Q: A methionine on a strand, with greasy neighbours around it, stands out on this target, a DUF5659 domain-containing protein from Methanospirillum. The binder is a small helical protein of 86 residues. What are the two chains, and how do they meet?
Target sequence: MNILKRKRTSKCTSGALVHEYTLSEPVDMSFIGLLGSFGSVEKKVMGDLVMFTFQKDEWFTLKGMSDDPIFYTTCQKSDSKAAEEFIDNLLTTYNNQQQEDGSGV
Starting design: DKERLEEILERARRKIRREGRFSEEEQEELYFILRAGLREGEPPEDPAEMIRSVYRYAKSKGIDSETIYEALYVLFSVLLEMEEEA

The two are predicted to dock like this:
Amino acid sequence: MNILKRKRTSKCTSGALVHEYTLSEPVDMSFIGLLGSFGSVEKKVMGDLVMFTFQKDEWFTLKGMSDDPIFYTTCQKSDSKAAEEFIDNLLTTYNNQQQEDGSGV
Amino acid sequence: DKERLEEILERARRKIRREGRFSEEEQEELYFILRAGLREGEPPEDPAEMIRSVYRYAKSKGIDSETIYEALYVLFSVLLEMEEEA
Repeated sequence: MNILKRKRTSKCTSGALVHEYTLSEPVDMSFIGLLGSFGSVEKKVMGDLVMFTFQKDEWFTLKGMSDDPIFYTTCQKSDSKAAEEFIDNLLTTYNNQQQEDGSGV
Repeated sequence: DKERLEEILERARRKIRREGRFSEEEQEELYFILRAGLREGEPPEDPAEMIRSVYRYAKSKGIDSETIYEALYVLFSVLLEMEEEA
């Protein structure tokens, strides 16, 4: 799973930075489960559809939907670099877990 | 059916207004996305497919992900409340 596109949205009215991430593959339940090890995840479930909100401490929010390659993040301007580093670490961790699963084939 | 759709949209409009965190412009935009997304074709009977229909509509119009997901969270909440009441 890699970042294909990162776009700052023009709808920043509260002084917070909002970024849209487009991933190389859709978010799955393994990804949502991994988020739970880094912070709190709130889920809304309807059938096989899961919408989730990830919160890391009080400075970073990530929202998305299962089976969707897009999520968006919100943080303060002063936290922008930490947010990028967190996302990079999150994806590295996810990819390492998937490589271990794939090597068992 | 059209009566269920009108109830969904009316509940959504009230919920958007009660949130208190949306400007009037944001409220109008969220409501328009829901109305247009659910009415663009035959609205699906399955609540999850209603969510997907609005999502696909909004993406096709180039609407940003933050706005889309705020609209979907409203629709999600309305549909869950209506199922609980039924």

A: The methionine is the target's M46, flanked by V45, L49 and M51. In the starting model, P47 on the binder's helix 3 and F76, L79 and L80 on its helix 4 pack against it. Around that patch the target is charged: K11, K44 and K63 are basic, while E20, D48 and D68 are acidic. Both the structures and the verdicts here are computed; nothing has been measured, so real binding remains unknown.

Q: The first round has one mutation, S65D, at the start of the binder's helix 4. How does it fare?

A: It ranks worse than the starting design, which stays the best design so far. S65 hydrogen-bonds to the target's E20 through both backbone and side chain, and packs on E20 and Y72. The model of D65 is too uncertain to read contacts from. A likely reason is repulsion, since aspartate brings a negative charge towards the acidic E20.

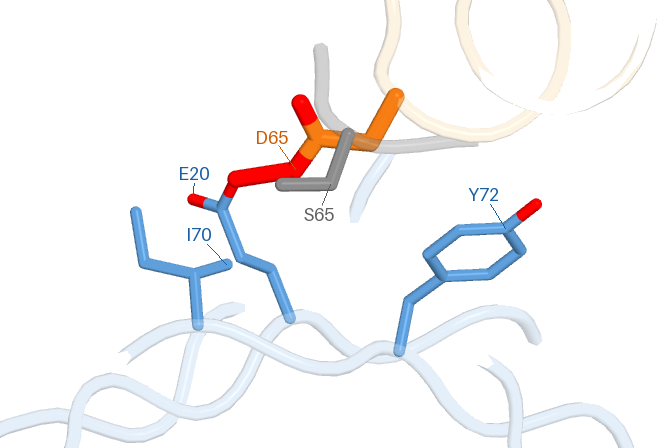
S65D in close-up, old side chain gray and new one orange, with the target's E20, I70 and Y72 in blue. Throughout, dashed lines are the polar contacts of just the one model drawn; the text follows the consensus of the predictions, so the two can differ.

Q: Next comes L72V + Y73L, neighbours on helix 4. Does trimming both side chains matter?

A: The pair is predicted to be neutral, so neither mutation is carried forward. V72 still packs on the target's M51, as L72 did. L73 keeps Y73's packing on K44 and M51 but gives up its hydrogen bonds to T53 and the backbone of F52. Those bonds may add little to the predicted binding.

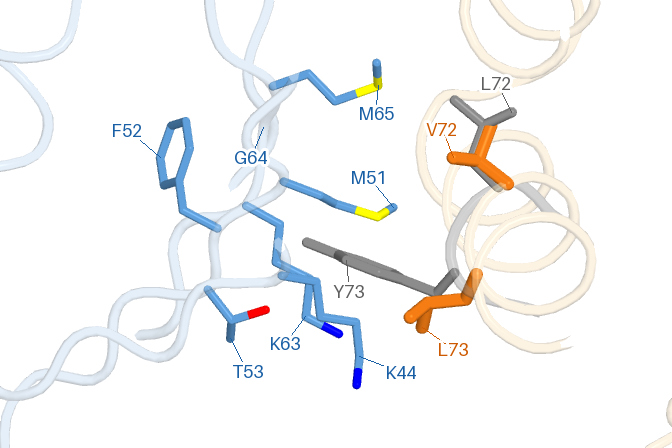
L72V and Y73L beside the target's K44, M51, F52, T53, K63, G64 and M65.

Q: What about E26W + Y73I, one on helix 2 and one on helix 4?

A: No real change: the score puts it level with the starting design, which is kept. W26 packs on the target's K11, which E26 only grazed. I73 retains M51 but loses K44 and both hydrogen bonds. Elsewhere, I51 gains packing on M46 and D64 a salt bridge with K11. Gains and losses may simply offset each other.

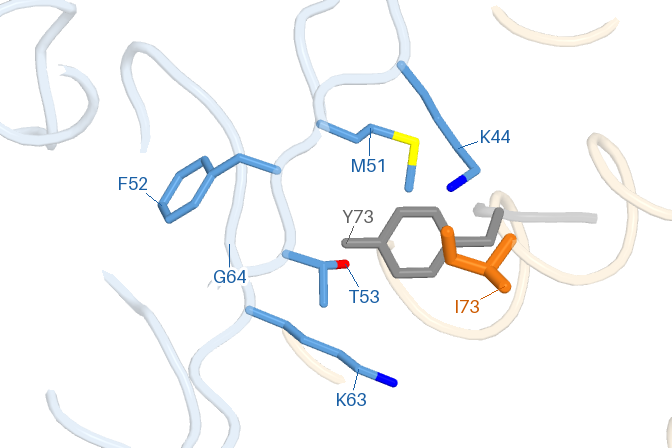
Y73I, with the target's K44, M51, F52, T53, K63 and G64 drawn.

Q: And I51F + Y73F, which puts a phenylalanine on each of helices 3 and 4?

A: This one is predicted to bind worse, and the starting design stands. I51 packs on the target's L49, and Y73 on K44 and M51 with its hydrogen bonds to F52 and T53. Neither new side chain is placed reliably. Phenylalanine is bulkier than isoleucine and may crowd position 51, but the round can't separate the two mutations.

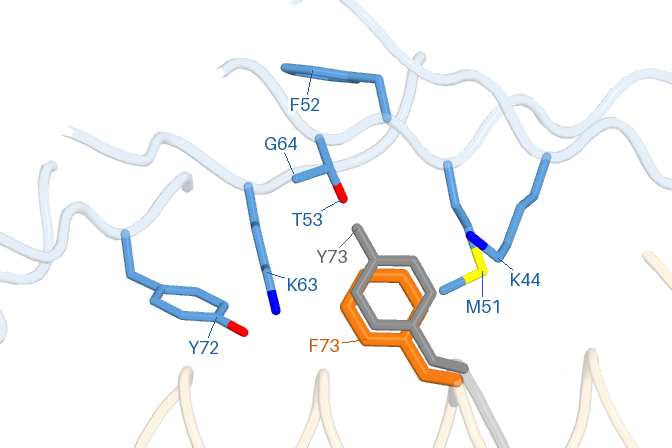
Y73F near the target's K44, M51, F52, T53, K63, G64 and Y72.

Q: Now A48I + E66Y, enlarging one residue on helix 3 and one on helix 4. Better or worse?

A: Neither; the pair is predicted to be neutral and is not kept. I48 packs on the target's M46, where A48 had only slight contact with M46 and L49. Y66 holds on to V18 and Y72 and adds K11. The contacts don't explain why this extra packing brings no predicted gain.

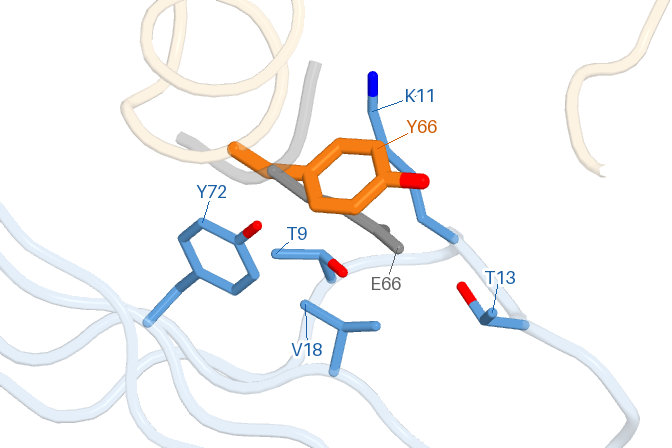
E66Y with the target's T9, K11, T13, V18 and Y72.

Q: The next round is D64F + L80I, the first in the loop before helix 4 and the second near that helix's far end. What happens?

A: It is inferior by the score, and the best design so far is unchanged. D64 sits loosely near the target's K11 and E20, while L80 packs on M46. The new model gives no dependable contacts for either replacement. The bulk of phenylalanine at 64 is a possible cause, though L80I could share the blame.

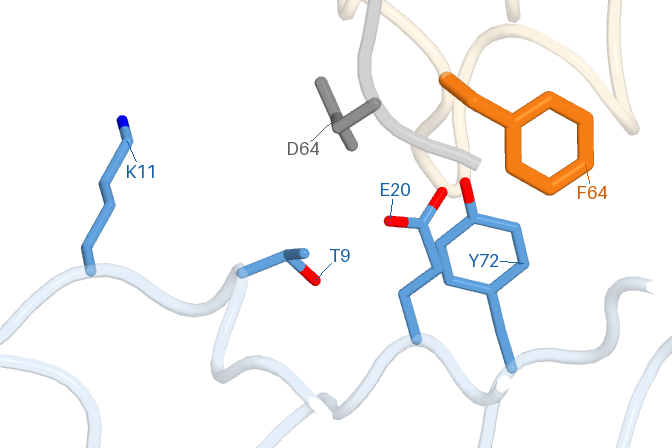
D64F, shown with the target's T9, K11, E20 and Y72.

Q: Y69L + F76D changes two aromatic residues on helix 4. What is the verdict?

A: Strongly deleterious, by prediction, so both are dropped. Y69 packs on the target's M51, K63, G64, M65 and Y72 and hydrogen-bonds to D68 and the backbone of I70. F76 covers K44, V45, M46, L49 and M51. The replacements can't be placed with confidence. One plausible factor is the charge of D76 in a largely greasy patch, but L69 may also contribute.

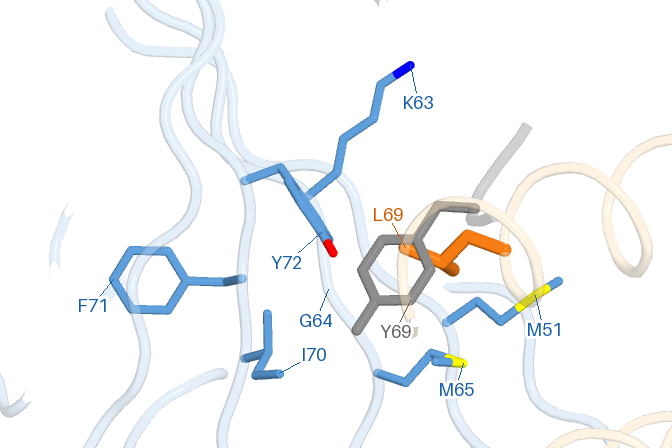
Y69L and the target's M51, K63, G64, M65, I70, F71 and Y72.

Q: K59V is a single mutation towards the end of helix 3. Does it help to swap that lysine for something greasy?

A: It ranks worse, and K59 stays. The lysine makes only marginal contact with the target's E20 and I70, and V59 has no trustworthy position in the model. Losing a positive charge close to the acidic E20 may be what costs it.

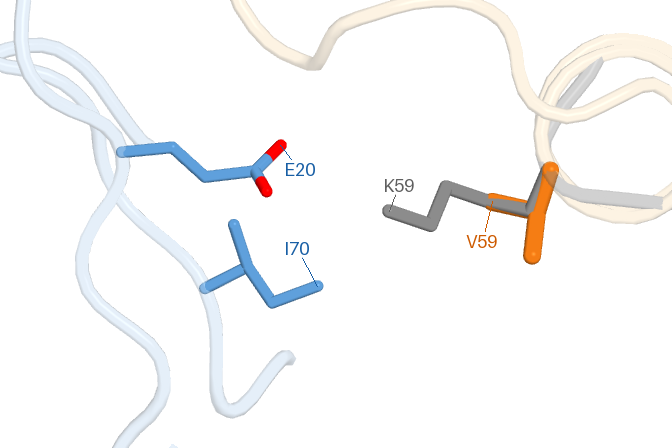
K59V laid onto the earlier design's pose, with the target's E20 and I70.

Q: Y73S cuts the helix 4 tyrosine down to a small polar side chain. How much does that cost?

A: Almost nothing: it is predicted to be neutral, and the starting design is retained. S73 only skims K44 and M51 on the target, and the hydrogen bonds to F52 and T53 are gone. E66 also loses V18, and Y69 its hydrogen bonds to D68 and I70. Such losses would suggest a penalty, so the contacts don't account for the result.

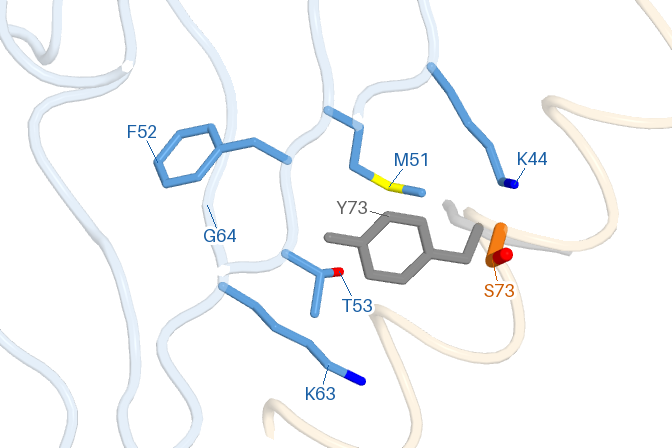
Y73S by the target's K44, M51, F52, T53, K63 and G64.

Q: What does Y73L do alone, without a change at 72?

A: Again the call is neutral, and the mutation is not adopted. L73 still packs on the target's K44 and M51, without the tyrosine's hydrogen bonds to F52 and T53. As a single mutation, it suggests that those bonds are dispensable in the predictions.

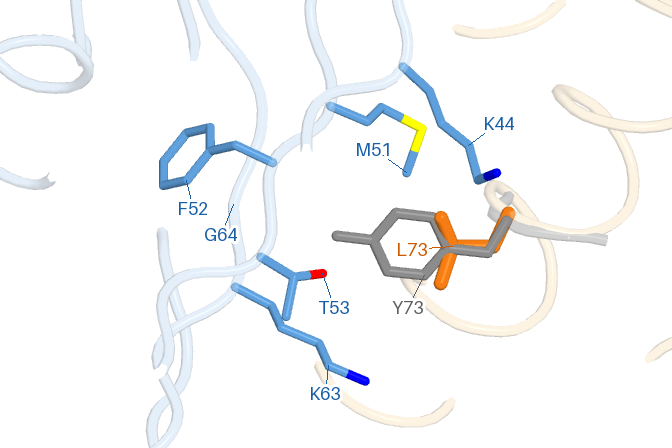
Y73L alone, facing the target's K44, M51, F52, T53, K63 and G64.

Q: P47V + Y69H pairs the start of helix 3 with the middle of helix 4. Where does it land?

A: Far below the best design so far, which therefore remains in place. P47 packs on the target's M46, and Y69 has its broad contacts around K63, G64 and Y72. Neither V47 nor H69 is modelled well enough to show what replaces them. Histidine is smaller and more polar than tyrosine, which may hurt, but the loss can't be divided between the two.

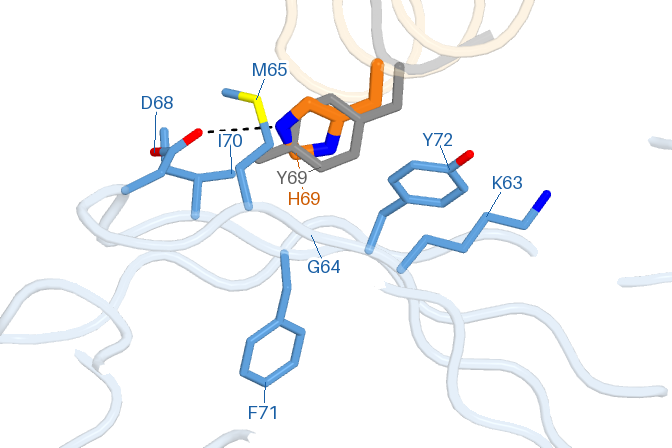
Y69H with the target's K63, G64, M65, D68, I70, F71 and Y72.

Q: Y69F + F76M returns to the two helix 4 aromatics. What do these replacements do?

A: Together they are predicted to be beneficial, and both enter the new best design so far. F69 packs on the target's K63, G64 and Y72, losing M51, M65 and the tyrosine's hydrogen bonds. M76 keeps K44, M46, L49 and M51 but not V45. On paper that is less contact, so the contacts don't explain the gain, nor which mutation supplies it.

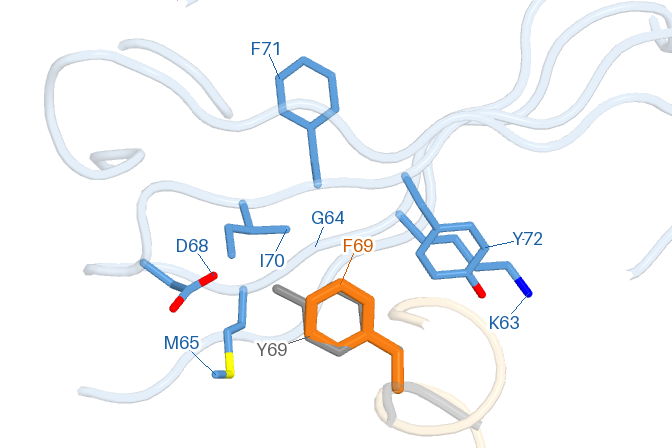
Y69F among the target's K63, G64, M65, D68, I70, F71 and Y72.

Q: On that new background, what of Y55K + D64T, in helix 3 and the loop after it?

A: It scores about level, so neither is carried forward. Y55 packs on the target's M65 and D68 and hydrogen-bonds to D68; K55 keeps M65 and forms a salt bridge with D68. T64 hydrogen-bonds to K7 and, through its backbone, to Y72. Meanwhile S65 loses its contacts with E20, which may cancel the gains.

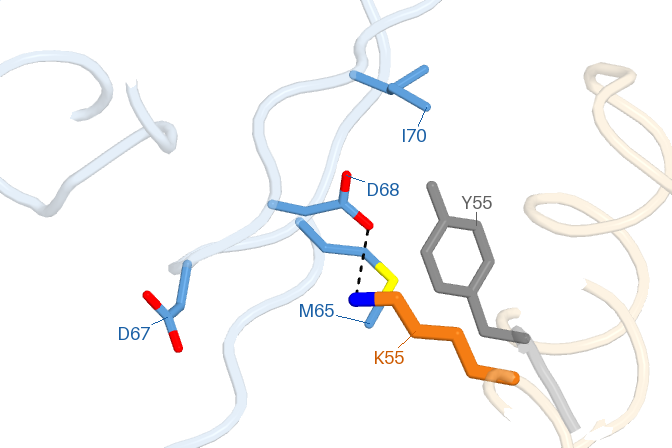
Y55K close to the target's M65, D67, D68 and I70.

Q: A48V + S65A makes one helix 3 residue larger and one helix 4 residue less polar. Is that an improvement?

A: Yes, the pair ranks better, and both mutations join the best design so far. V48 packs on the target's L49 just as A48 did. A65 keeps Y72 but loses S65's contacts with E20. Elsewhere I51 reaches M46, K59 forms a salt bridge with D68, and R52 switches its salt bridge from D48 to D67, while E66 loses V18 and Y72. The new K59 bridge may help, but credit can't be split between the mutations.

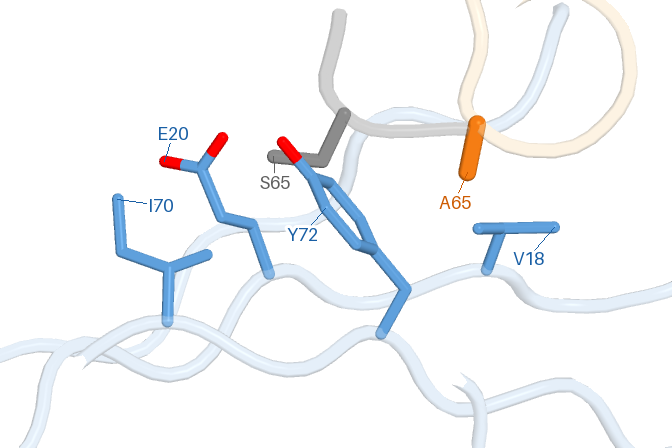
S65A and the target's V18, E20, I70 and Y72.

Q: P47M + F69L puts flexible, greasy side chains at two contact positions. How does it rank?

A: Much worse, so P47 and F69 are kept. M47 still packs on the target's M46, and L69 on M51, K63 and Y72, though not G64. E70 gains a salt bridge with K63, while K59 loses its bridge to D68. Leucine lacks the aromatic ring of phenylalanine, which may matter here, but P47M is not ruled out as a cause.

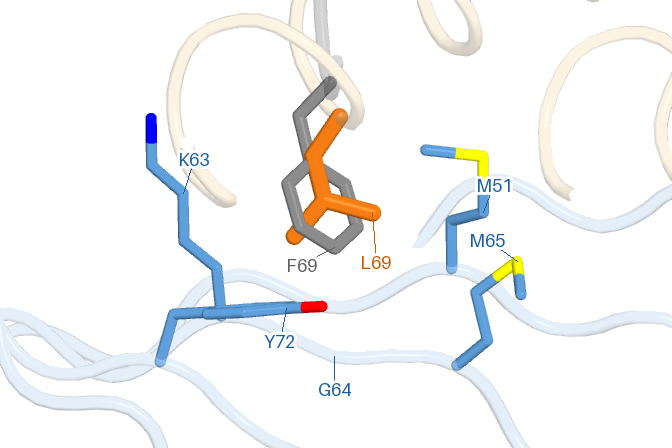
F69L over the target's M51, K63, G64, M65 and Y72.

Q: Y55R is a lone mutation on helix 3. What does arginine do there?

A: It is superior by the score and becomes part of the best design so far. R55 still packs on the target's M65 and D68, and a salt bridge with D68 replaces the tyrosine's hydrogen bond. Opposite charges probably help, though K55 also made that bridge in a neutral pair, so charge alone may not be the whole story.

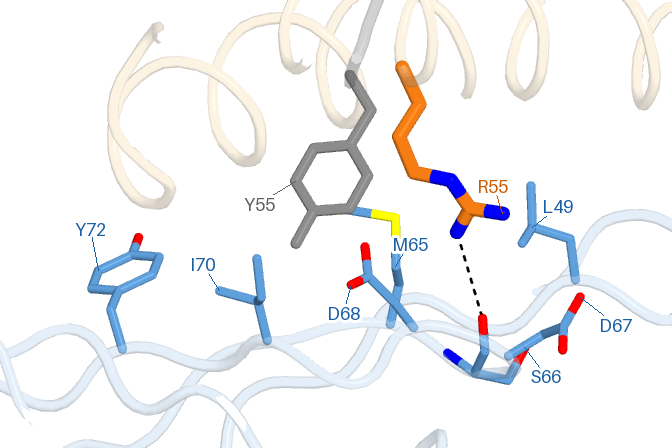
Y55R with the target's L49, M65, S66, D67, D68, I70 and Y72.

Q: K59F + L80F places an aromatic on each of helices 3 and 4. Does the extra bulk pay?

A: No, the pair is predicted to be highly deleterious and is rejected. F59 packs on the target's I70 but gives up K59's salt bridge with D68. F80 trades K44 for V45 and keeps M46. I51 also loses M46, and F69 loses K63. The missing positive charge at 59 is a likely contributor, with L80F still under suspicion.

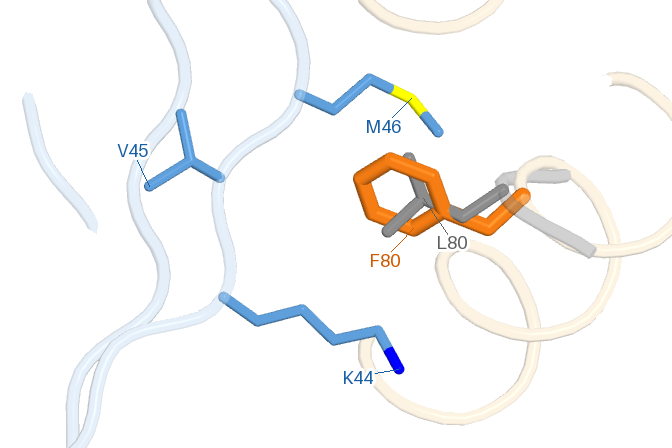
L80F against the target's K44, V45 and M46.

Q: And K59R + L72Q, a like-charged swap on helix 3 with a polar one on helix 4?

A: The pair is predicted to bind better, and both mutations are adopted. R59 keeps the salt bridge with the target's D68 and adds packing on I70. Q72 keeps M65 but drops M51. A few contacts disappear elsewhere, including R55 with M65 and M76 with L49. Arginine's ability to pair with D68 while covering I70 may explain the gain, though L72Q is not tested apart from it.

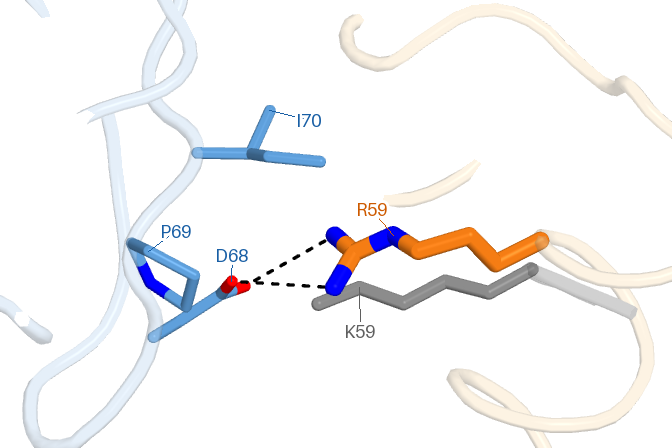
K59R with the target's D68, P69 and I70.

Q: Which design is the overall best, then?

A: The one carrying A48V + Y55R + K59R + S65A + Y69F + L72Q + F76M, which ranks far better than the start and has a confidently predicted interface.
Best design: DKERLEEILERARRKIRREGRFSEEEQEELYFILRAGLREGEPPEDPVEMIRSVRRYARSKGIDAETIFEAQYVLMSVLLEMEEEA

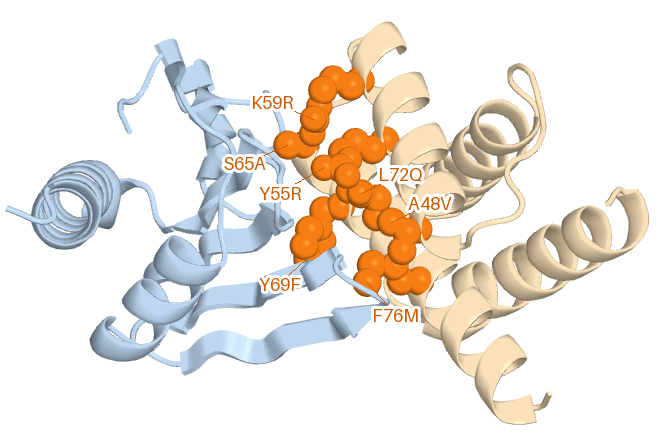
The whole final complex, target pale blue and binder pale orange, with the side chains that differ from the start as orange spheres.

Q: What does this target want from a binder?

A: The predictions favor a greasy core around the target's M46, ringed by matched charges. P47, V48, I51, M76, L79 and L80 supply that core. Both replacements of P47 fall in poor pairs, as do phenylalanine at 51 and isoleucine or phenylalanine at 80, so keeping the originals is the cautious choice. Methionine suits 76 in a favorable pair; aspartate there belongs to a very poor one.

Beside the core, position 69 favors phenylalanine over K63, G64 and Y72. Leucine and histidine appear only in badly ranked pairs.

Facing D48, D67 and D68, helix 3 should present positive charge through R52, R55 and R59. Arginine at 55 is favored on its own evidence. At 59, valine alone ranks worse, and phenylalanine falls in a very poor pair.

Near E20, avoid an acid at 65; small alanine is acceptable in a favorable pair. D64 and T67 can engage K11, though threonine at 64 is tolerated in a neutral pair. Position 73 is forgiving: leucine and serine are each neutral alone, so its hydrogen bonds deserve less priority than the core and the arginines.